The target is a flavodoxin domain-containing protein from Lactococcus lactis, with this sequence: MRTLIAYAGKTGNTAKCARKLAIHLNQVTLVDLNAEVVNPKDFDAVIVASPVYSHKFERSVGSFLKKYQEILQTKPFAAFVTMVEYDSFTKVIKKEIAEPLRKKAVAIANFGGEVNNSTPFN

The starting design is a 65-residue helical minibinder: MSEELEEAYREAMSWANDPAAQMKLIAARANYENALNDPSVSEEDRRELRRRFEEALEAVRRKRR

A model of the two together, with the target as the first chain:
Amino acid sequence: MRTLIAYAGKTGNTAKCARKLAIHLNQVTLVDLNAEVVNPKDFDAVIVASPVYSHKFERSVGSFLKKYQEILQTKPFAAFVTMVEYDSFTKVIKKEIAEPLRKKAVAIANFGGEVNNSTPFN
Amino acid sequence: MSEELEEAYREAMSWANDPAAQMKLIAARANYENALNDPSVSEEDRRELRRRFEEALEAVRRKRR
């Protein structure tokens, strides 16, 4: 089963979390959405990972979700964010992930901000 | 987070053999661990997140058979 991890940022906390997640999964393709184009139809499961600034996902992640919303609803889907403003998490998720996709997601979680956070896999 | 929970997590991740199970475990741990590090989260909410994490771990353990 092939899994796509589509994320934003090459050297930040989100990229670090995405790489650590990939180590724990088999048959993973990591894609930096700021560097590459990818179609999720080619994968069996999809994970998106994004930082949150001003209550929004990074632009390329937001655009990916909007463009492929219908395809993503047909597959196991998870979203992980790296945000320090914990009490805004639910509000941001409801705003940035359309309800049909959000309701079908198998997991949505916050890895926390950059300061003193480690990946949940350590 | 306790050493017992860390070990249970590593064991459950080693048995989880599909992306959905892996994603659920990762999310449950992240939610609980972030609550431990966030002083604005109530003790009641921390206990609930721990319970959900323990349930996710047990669900993988039951499927192992």

The site is a largely nonpolar stretch of the target, with Leu21 and His24 on a helix, Ile47, Ala78, Phe80 and Ile108 to Asn110 on strands, and Val106, Phe111 and Pro120 to Asn122 in loops. The binder lays its second helix across it, inserting Met23 and Ile26, while its first helix reaches the target's His24. Every structure here, and every gain, loss or tie, is a computational estimate and not a measurement.

We begin with Y9F, which is expected to enhance affinity greatly. In the binder's first helix, Tyr9 only grazes the target's Phe121, and Phe9 grazes His24 instead. Farther along, the binder's Asn31 gains a hydrogen bond to the target's Ile108 backbone. Losing the hydroxyl may let the helices settle differently, though such light contacts hardly explain so large an effect. This mutant becomes the current lead.

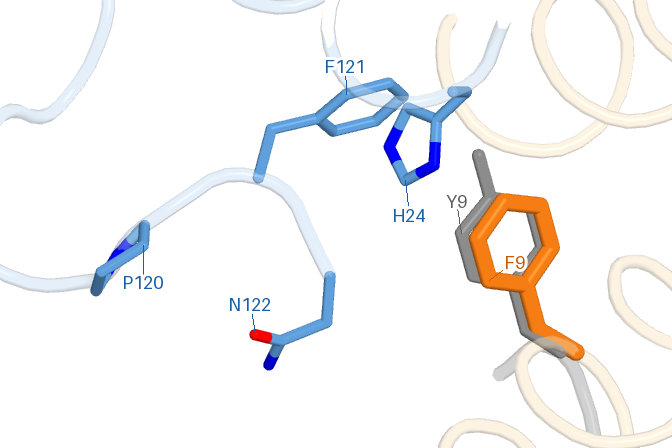
Y9F, with the old side chain in gray, the new one in orange, and the target's His24 and Pro120 to Asn122 in blue. Throughout, dashed lines are the polar contacts of just the one model drawn; the text counts only contacts that most of the models share.

With I26L and D38S together, predicted affinity rises sharply. Leu26 keeps isoleucine's contacts with the target's Leu21, His24, Phe80 and Phe121 and adds Leu25, perhaps because branching farther from the backbone suits this greasy patch. Ser38, in a loop, sheds a charge and only brushes the target's Tyr86, while the binder's Asn34 picks up that ring and a hydrogen bond to the Asn110 backbone. We cannot divide the credit, and both changes go forward.

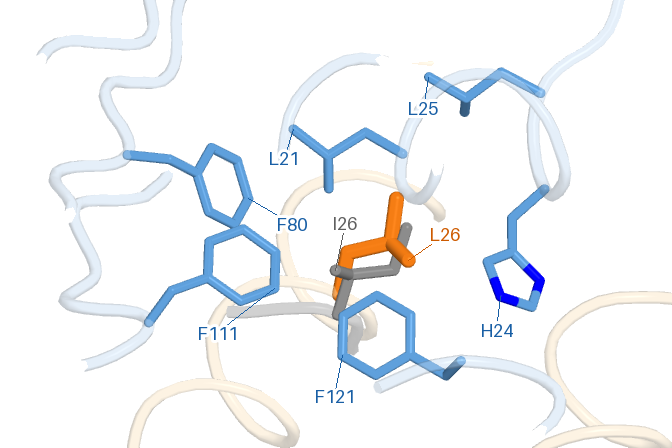
I26L among the target's Leu21, His24, Leu25, Phe80, Phe111 and Phe121.

The mutant carrying P19I and N34A comes out far behind in the prediction. In the current lead, Pro19 starts the second helix against the target's Met1 and Ala45, and Asn34 bonds to its Asn110 backbone, which an alanine side chain cannot do. The mutant cannot be placed reliably on the target, and either change could be responsible.

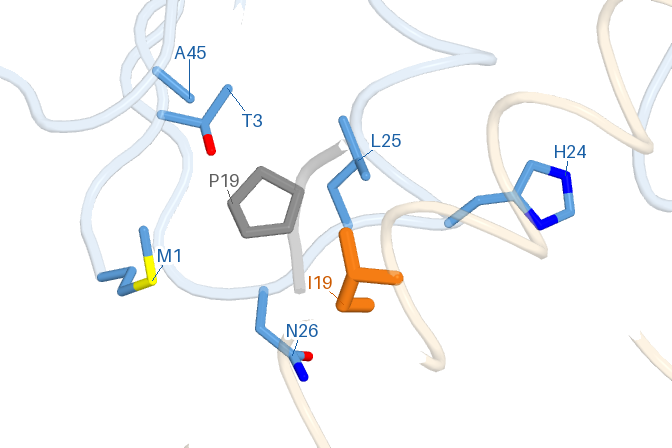
P19I overlaid on the lead's pose, near the target's Met1, Leu25 and Ala45.

When R10Q joins P19I and N34A, predicted affinity is again far below the current lead's. The binder's Arg10 has no lasting hold on the target, and replacing it does not restore a trustworthy binding mode.

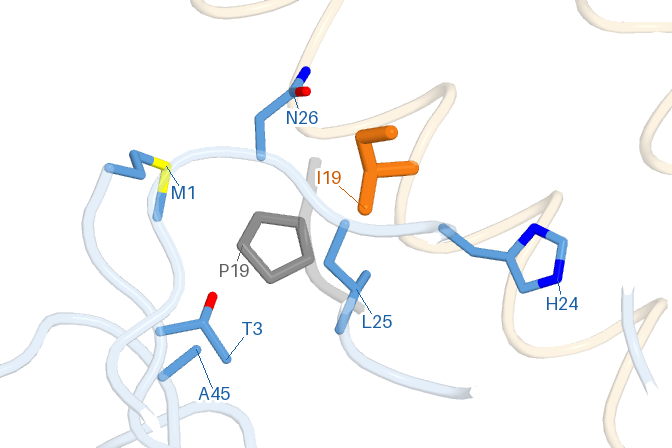
P19I from the triple mutant, overlaid on the lead's pose beside the target's Met1 and Ala45.

Combining K24R with N34D is expected to reduce affinity substantially. Lys24 rests against the target's Val106, which Arg24 scarcely reaches. Asp34 hydrogen-bonds to the target's Tyr86 but gives up the Asn110 backbone, and the binder's Asn31 loses its grip on Ile108 through Asn110. Aspartate lacks asparagine's donor group, which may loosen this whole strand edge, although the arginine could contribute.

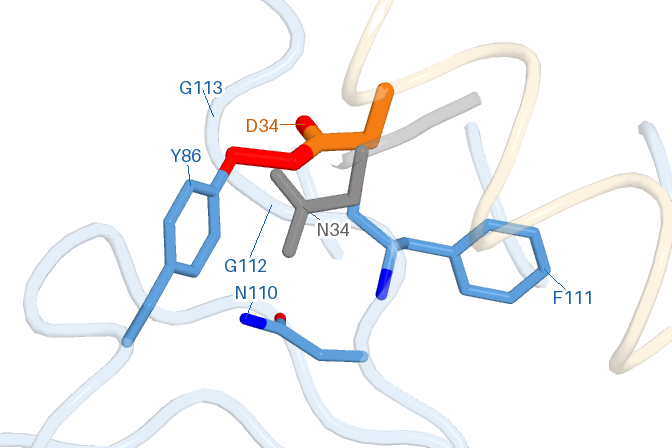
N34D beside the target's Tyr86, Asn110 and Phe111.

Q22K leaves predicted affinity about level. Glutamine and lysine both lie against the target's Leu25, presumably through their methylene groups, so the tip seems to matter little. The current lead keeps Gln22.

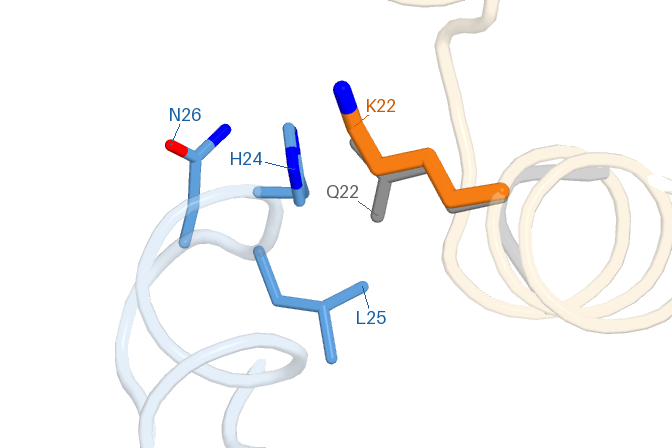
Q22K near the target's His24, Leu25 and Asn26.

For A20K with L26Y, predicted affinity falls steeply. Lys20 keeps alanine's contact with the target's Val106 and adds Pro76. Tyr26 reaches the target's Phe111 but loses His24, Leu25 and Phe121, and the binder's Pro19 leaves Ala45. A rigid ring with a polar tip plausibly fits poorly where leucine sat, but this pair does not isolate it.

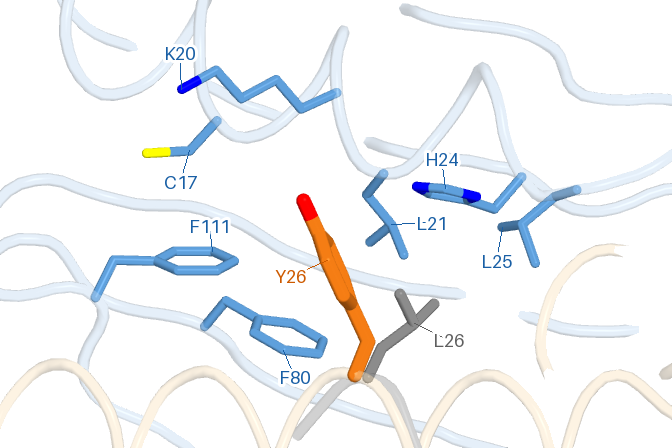
L26Y among the target's Leu21, His24, Leu25, Phe80 and Phe111.

The pairing of L26F and E33L also comes out behind in the prediction, by a more moderate margin. Phe26 retains the target's His24 but, like tyrosine, trades Leu25 and Phe121 for Phe111. Binder position 33 merely skims the target with either side chain. Two different rings losing the same contacts suggests a shape problem, though each arrives with a second change.

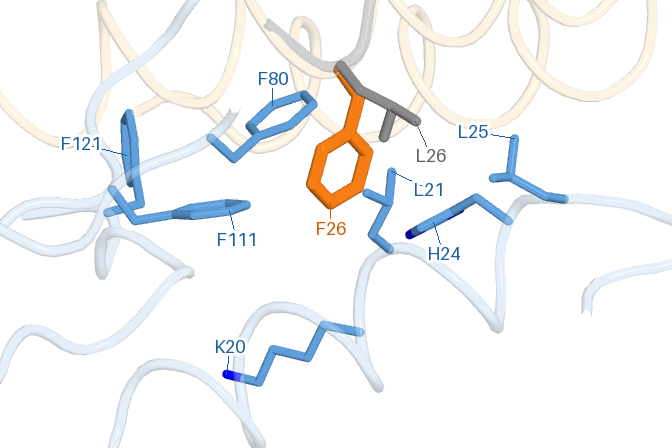
L26F among the target's Leu21, His24, Leu25, Phe80, Phe111 and Phe121.

With M13I, A28G and E33V, predicted affinity is higher. Ile13 meets the target's His24 just as methionine does, position 28 stays clear of the target, and Val33 drops glutamate's faint contacts. Elsewhere, the binder's Pro19 gains Pro76, Ser38 settles against Tyr86, and Met23 exchanges Ile47 for Phe77, while Asn34 loses some packing with Asn110. The benefit may come from a small reseating that we cannot assign to one change. All three enter the current lead.

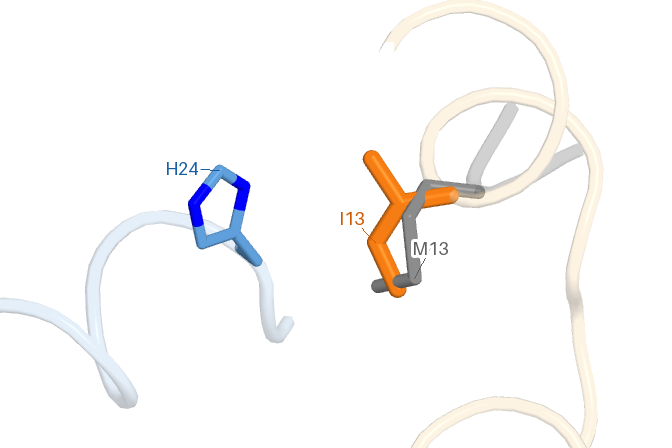
M13I beside the target's His24.

Next comes P19I alone, and predicted affinity falls a long way. Pro19 now nestles against the target's Met1, Ala45 and Pro76, whereas the mutant has no dependable placement. Isoleucine is also nonpolar, so the likely loss is proline's compact ring and the way it fixes the start of the helix.

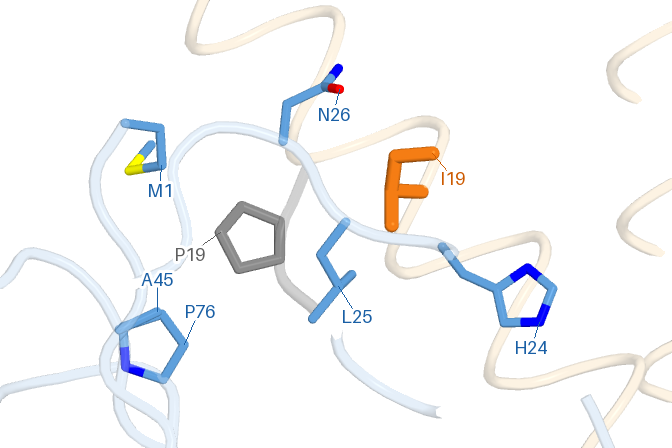
P19I overlaid on the lead's pose, near the target's Met1, Ala45 and Pro76.

Putting A12V alongside P19I is likewise expected to reduce affinity greatly. The binder's Ala12 makes no regular contact with the target, and the complex again cannot be modelled with confidence. Since the proline change does this unaided, we learn little about valine.

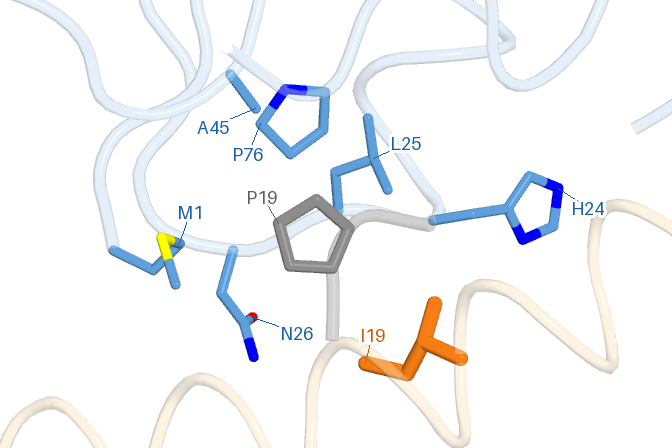
P19I from the mutant with A12V, overlaid on the lead's pose by the target's Met1, Ala45 and Pro76.

On its own, R10Q ties with the current lead in the prediction. Arg10 stays off the target and Gln10 just brushes its His24, so this charge appears dispensable. The change is not kept.

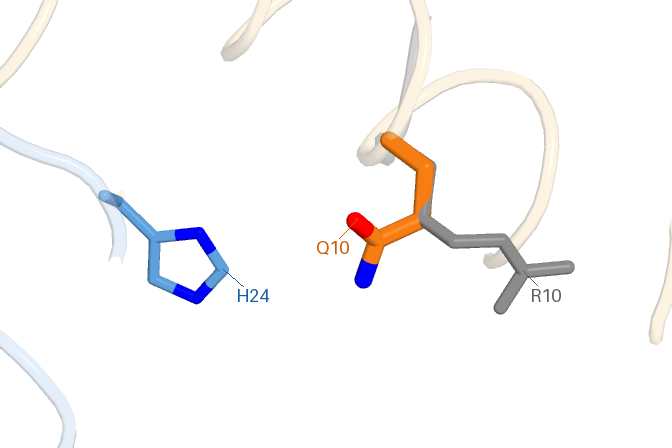
R10Q near the target's His24.

A20R makes no real difference to predicted affinity. Like lysine earlier, Arg20 adds the target's Pro76 to the Val106 contact. There seems to be room for a long side chain, which strengthens the suspicion that tyrosine was the trouble in the A20K and L26Y pair. Ala20 stays.

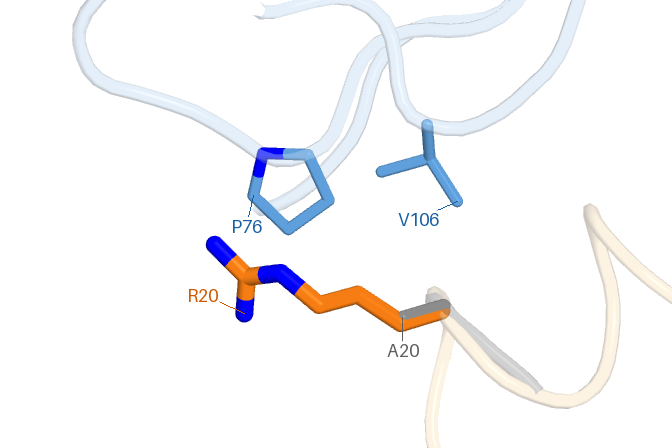
A20R beside the target's Pro76 and Val106.

With I13M and N31D, predicted affinity is much lower. Asn31 hydrogen-bonds to the target's Ile108 and Asn110 backbone and lies against Ala109, and Asp31 keeps none of this. The binder shifts, its Met13 and Phe9 slip from the target's His24, and its Pro19 leaves Ala45 and Pro76. Earlier leads tolerated Met13, so the likelier cause is a carboxylate that cannot donate hydrogen bonds to backbone carbonyls.

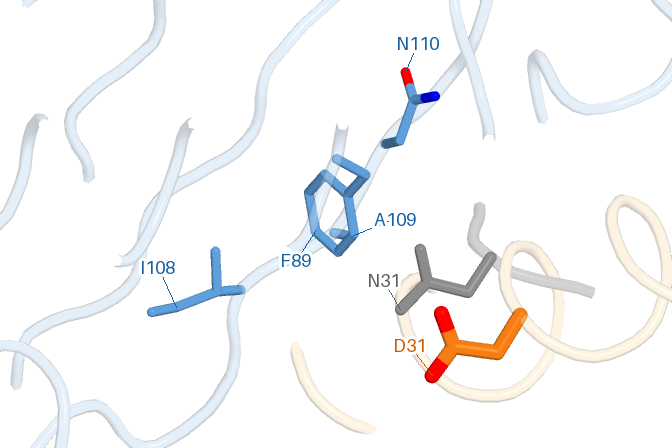
N31D beside the target's Phe89, Ile108, Ala109 and Asn110.

R29G comes out far behind in the prediction. Arg29 hydrogen-bonds to the target's Pro120 backbone and leans on Phe121, and with glycine no convincing complex emerges. Glycine removes both interactions and may also weaken the binder's main helix.

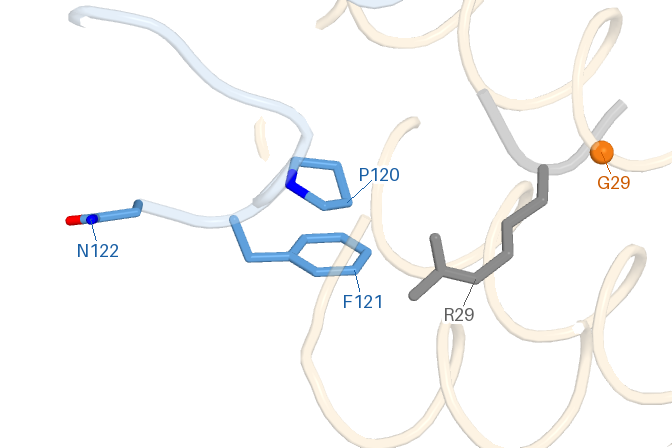
R29G near the target's Pro120, Phe121 and Asn122.

For P19I with R46K, predicted affinity drops heavily. Position 46, in the binder's third helix, is away from the target with either residue. The binder adopts a different pose, with Ile19 against the target's Leu25, Ile47 and Val106, and these new nonpolar contacts apparently do not make up for the original arrangement.

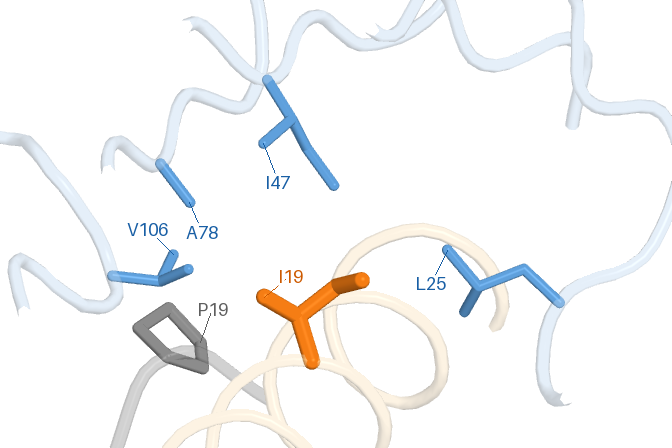
P19I with the old binder overlaid on the new pose, near the target's Leu25, Ile47, Ala78 and Val106.

E44A leaves predicted affinity essentially unchanged. Neither side chain at this third-helix position engages the target, and although the binder's Phe9 gains contact with the target's Phe121, the current lead stands.

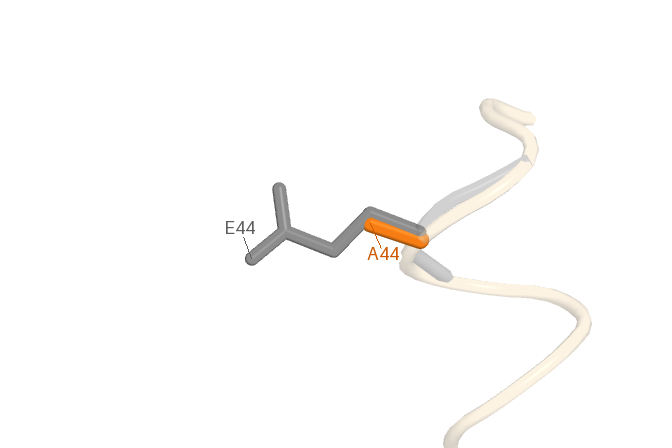
E44A, with no target residue close enough to be drawn.

Together, P19I and A20R are expected to reduce affinity markedly. Ile19 keeps the target's Met1 and Ala45 but swaps Pro76 for Ile47, and Arg20 touches only Val106. As the binder shifts, its Met23 loses Pro76 and Phe77, and its Phe9 loses His24. A20R alone is neutral, so this points again to the missing proline.

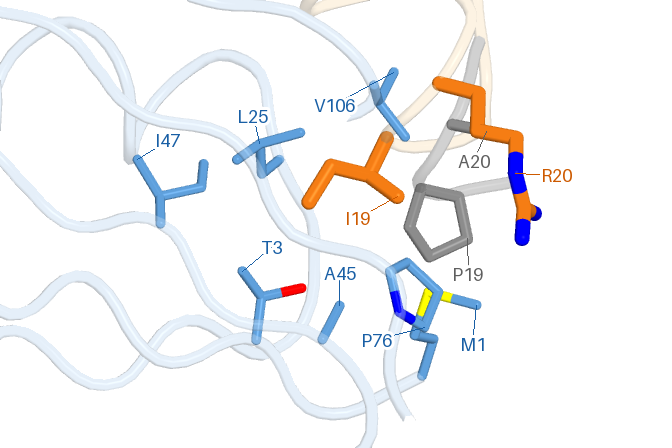
P19I and A20R near the target's Met1, Ala45, Ile47, Pro76 and Val106.

The best design overall carries Y9F, M13I, I26L, A28G, E33V and D38S. Its predicted affinity is far higher than the starting design's, and its interface is modelled with confidence: MSEELEEAFREAISWANDPAAQMKLLAGRANYVNALNSPSVSEEDRRELRRRFEEALEAVRRKRR

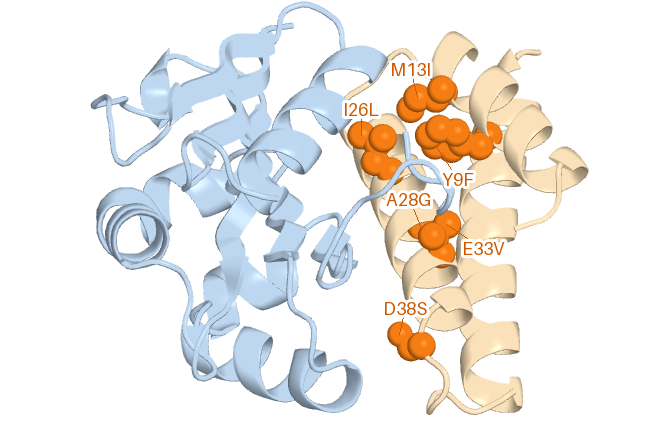
The final complex, with the target in pale blue, the binder in pale orange, and side chains that differ from the start as orange spheres.

For this target, the predictions favor a helix with a nonpolar center and hydrogen bonds to exposed target backbone. The binder's Pro19 sits against the target's Met1, Ala45 and Pro76. Met23, never varied, covers the target's Pro76 to Ala78 and Val106, and Leu26 fits among its Leu21, His24, Leu25 and Phe80. From the first helix, Phe9 and Ile13 meet the target's His24.

On the polar side, the predictions favor binder side chains that can donate hydrogen bonds: Arg29 to the target's Pro120 backbone, Asn31 to Ile108 and Asn110, and Asn34 to Asn110, next to Tyr86. Binder positions 10, 20, 22 and 44 accept the substitutions tried without predicted gain. The clearest things to avoid are isoleucine at 19 and glycine at 29, followed, on the evidence of paired changes, by aromatic rings at 26 and aspartate at 31 or 34.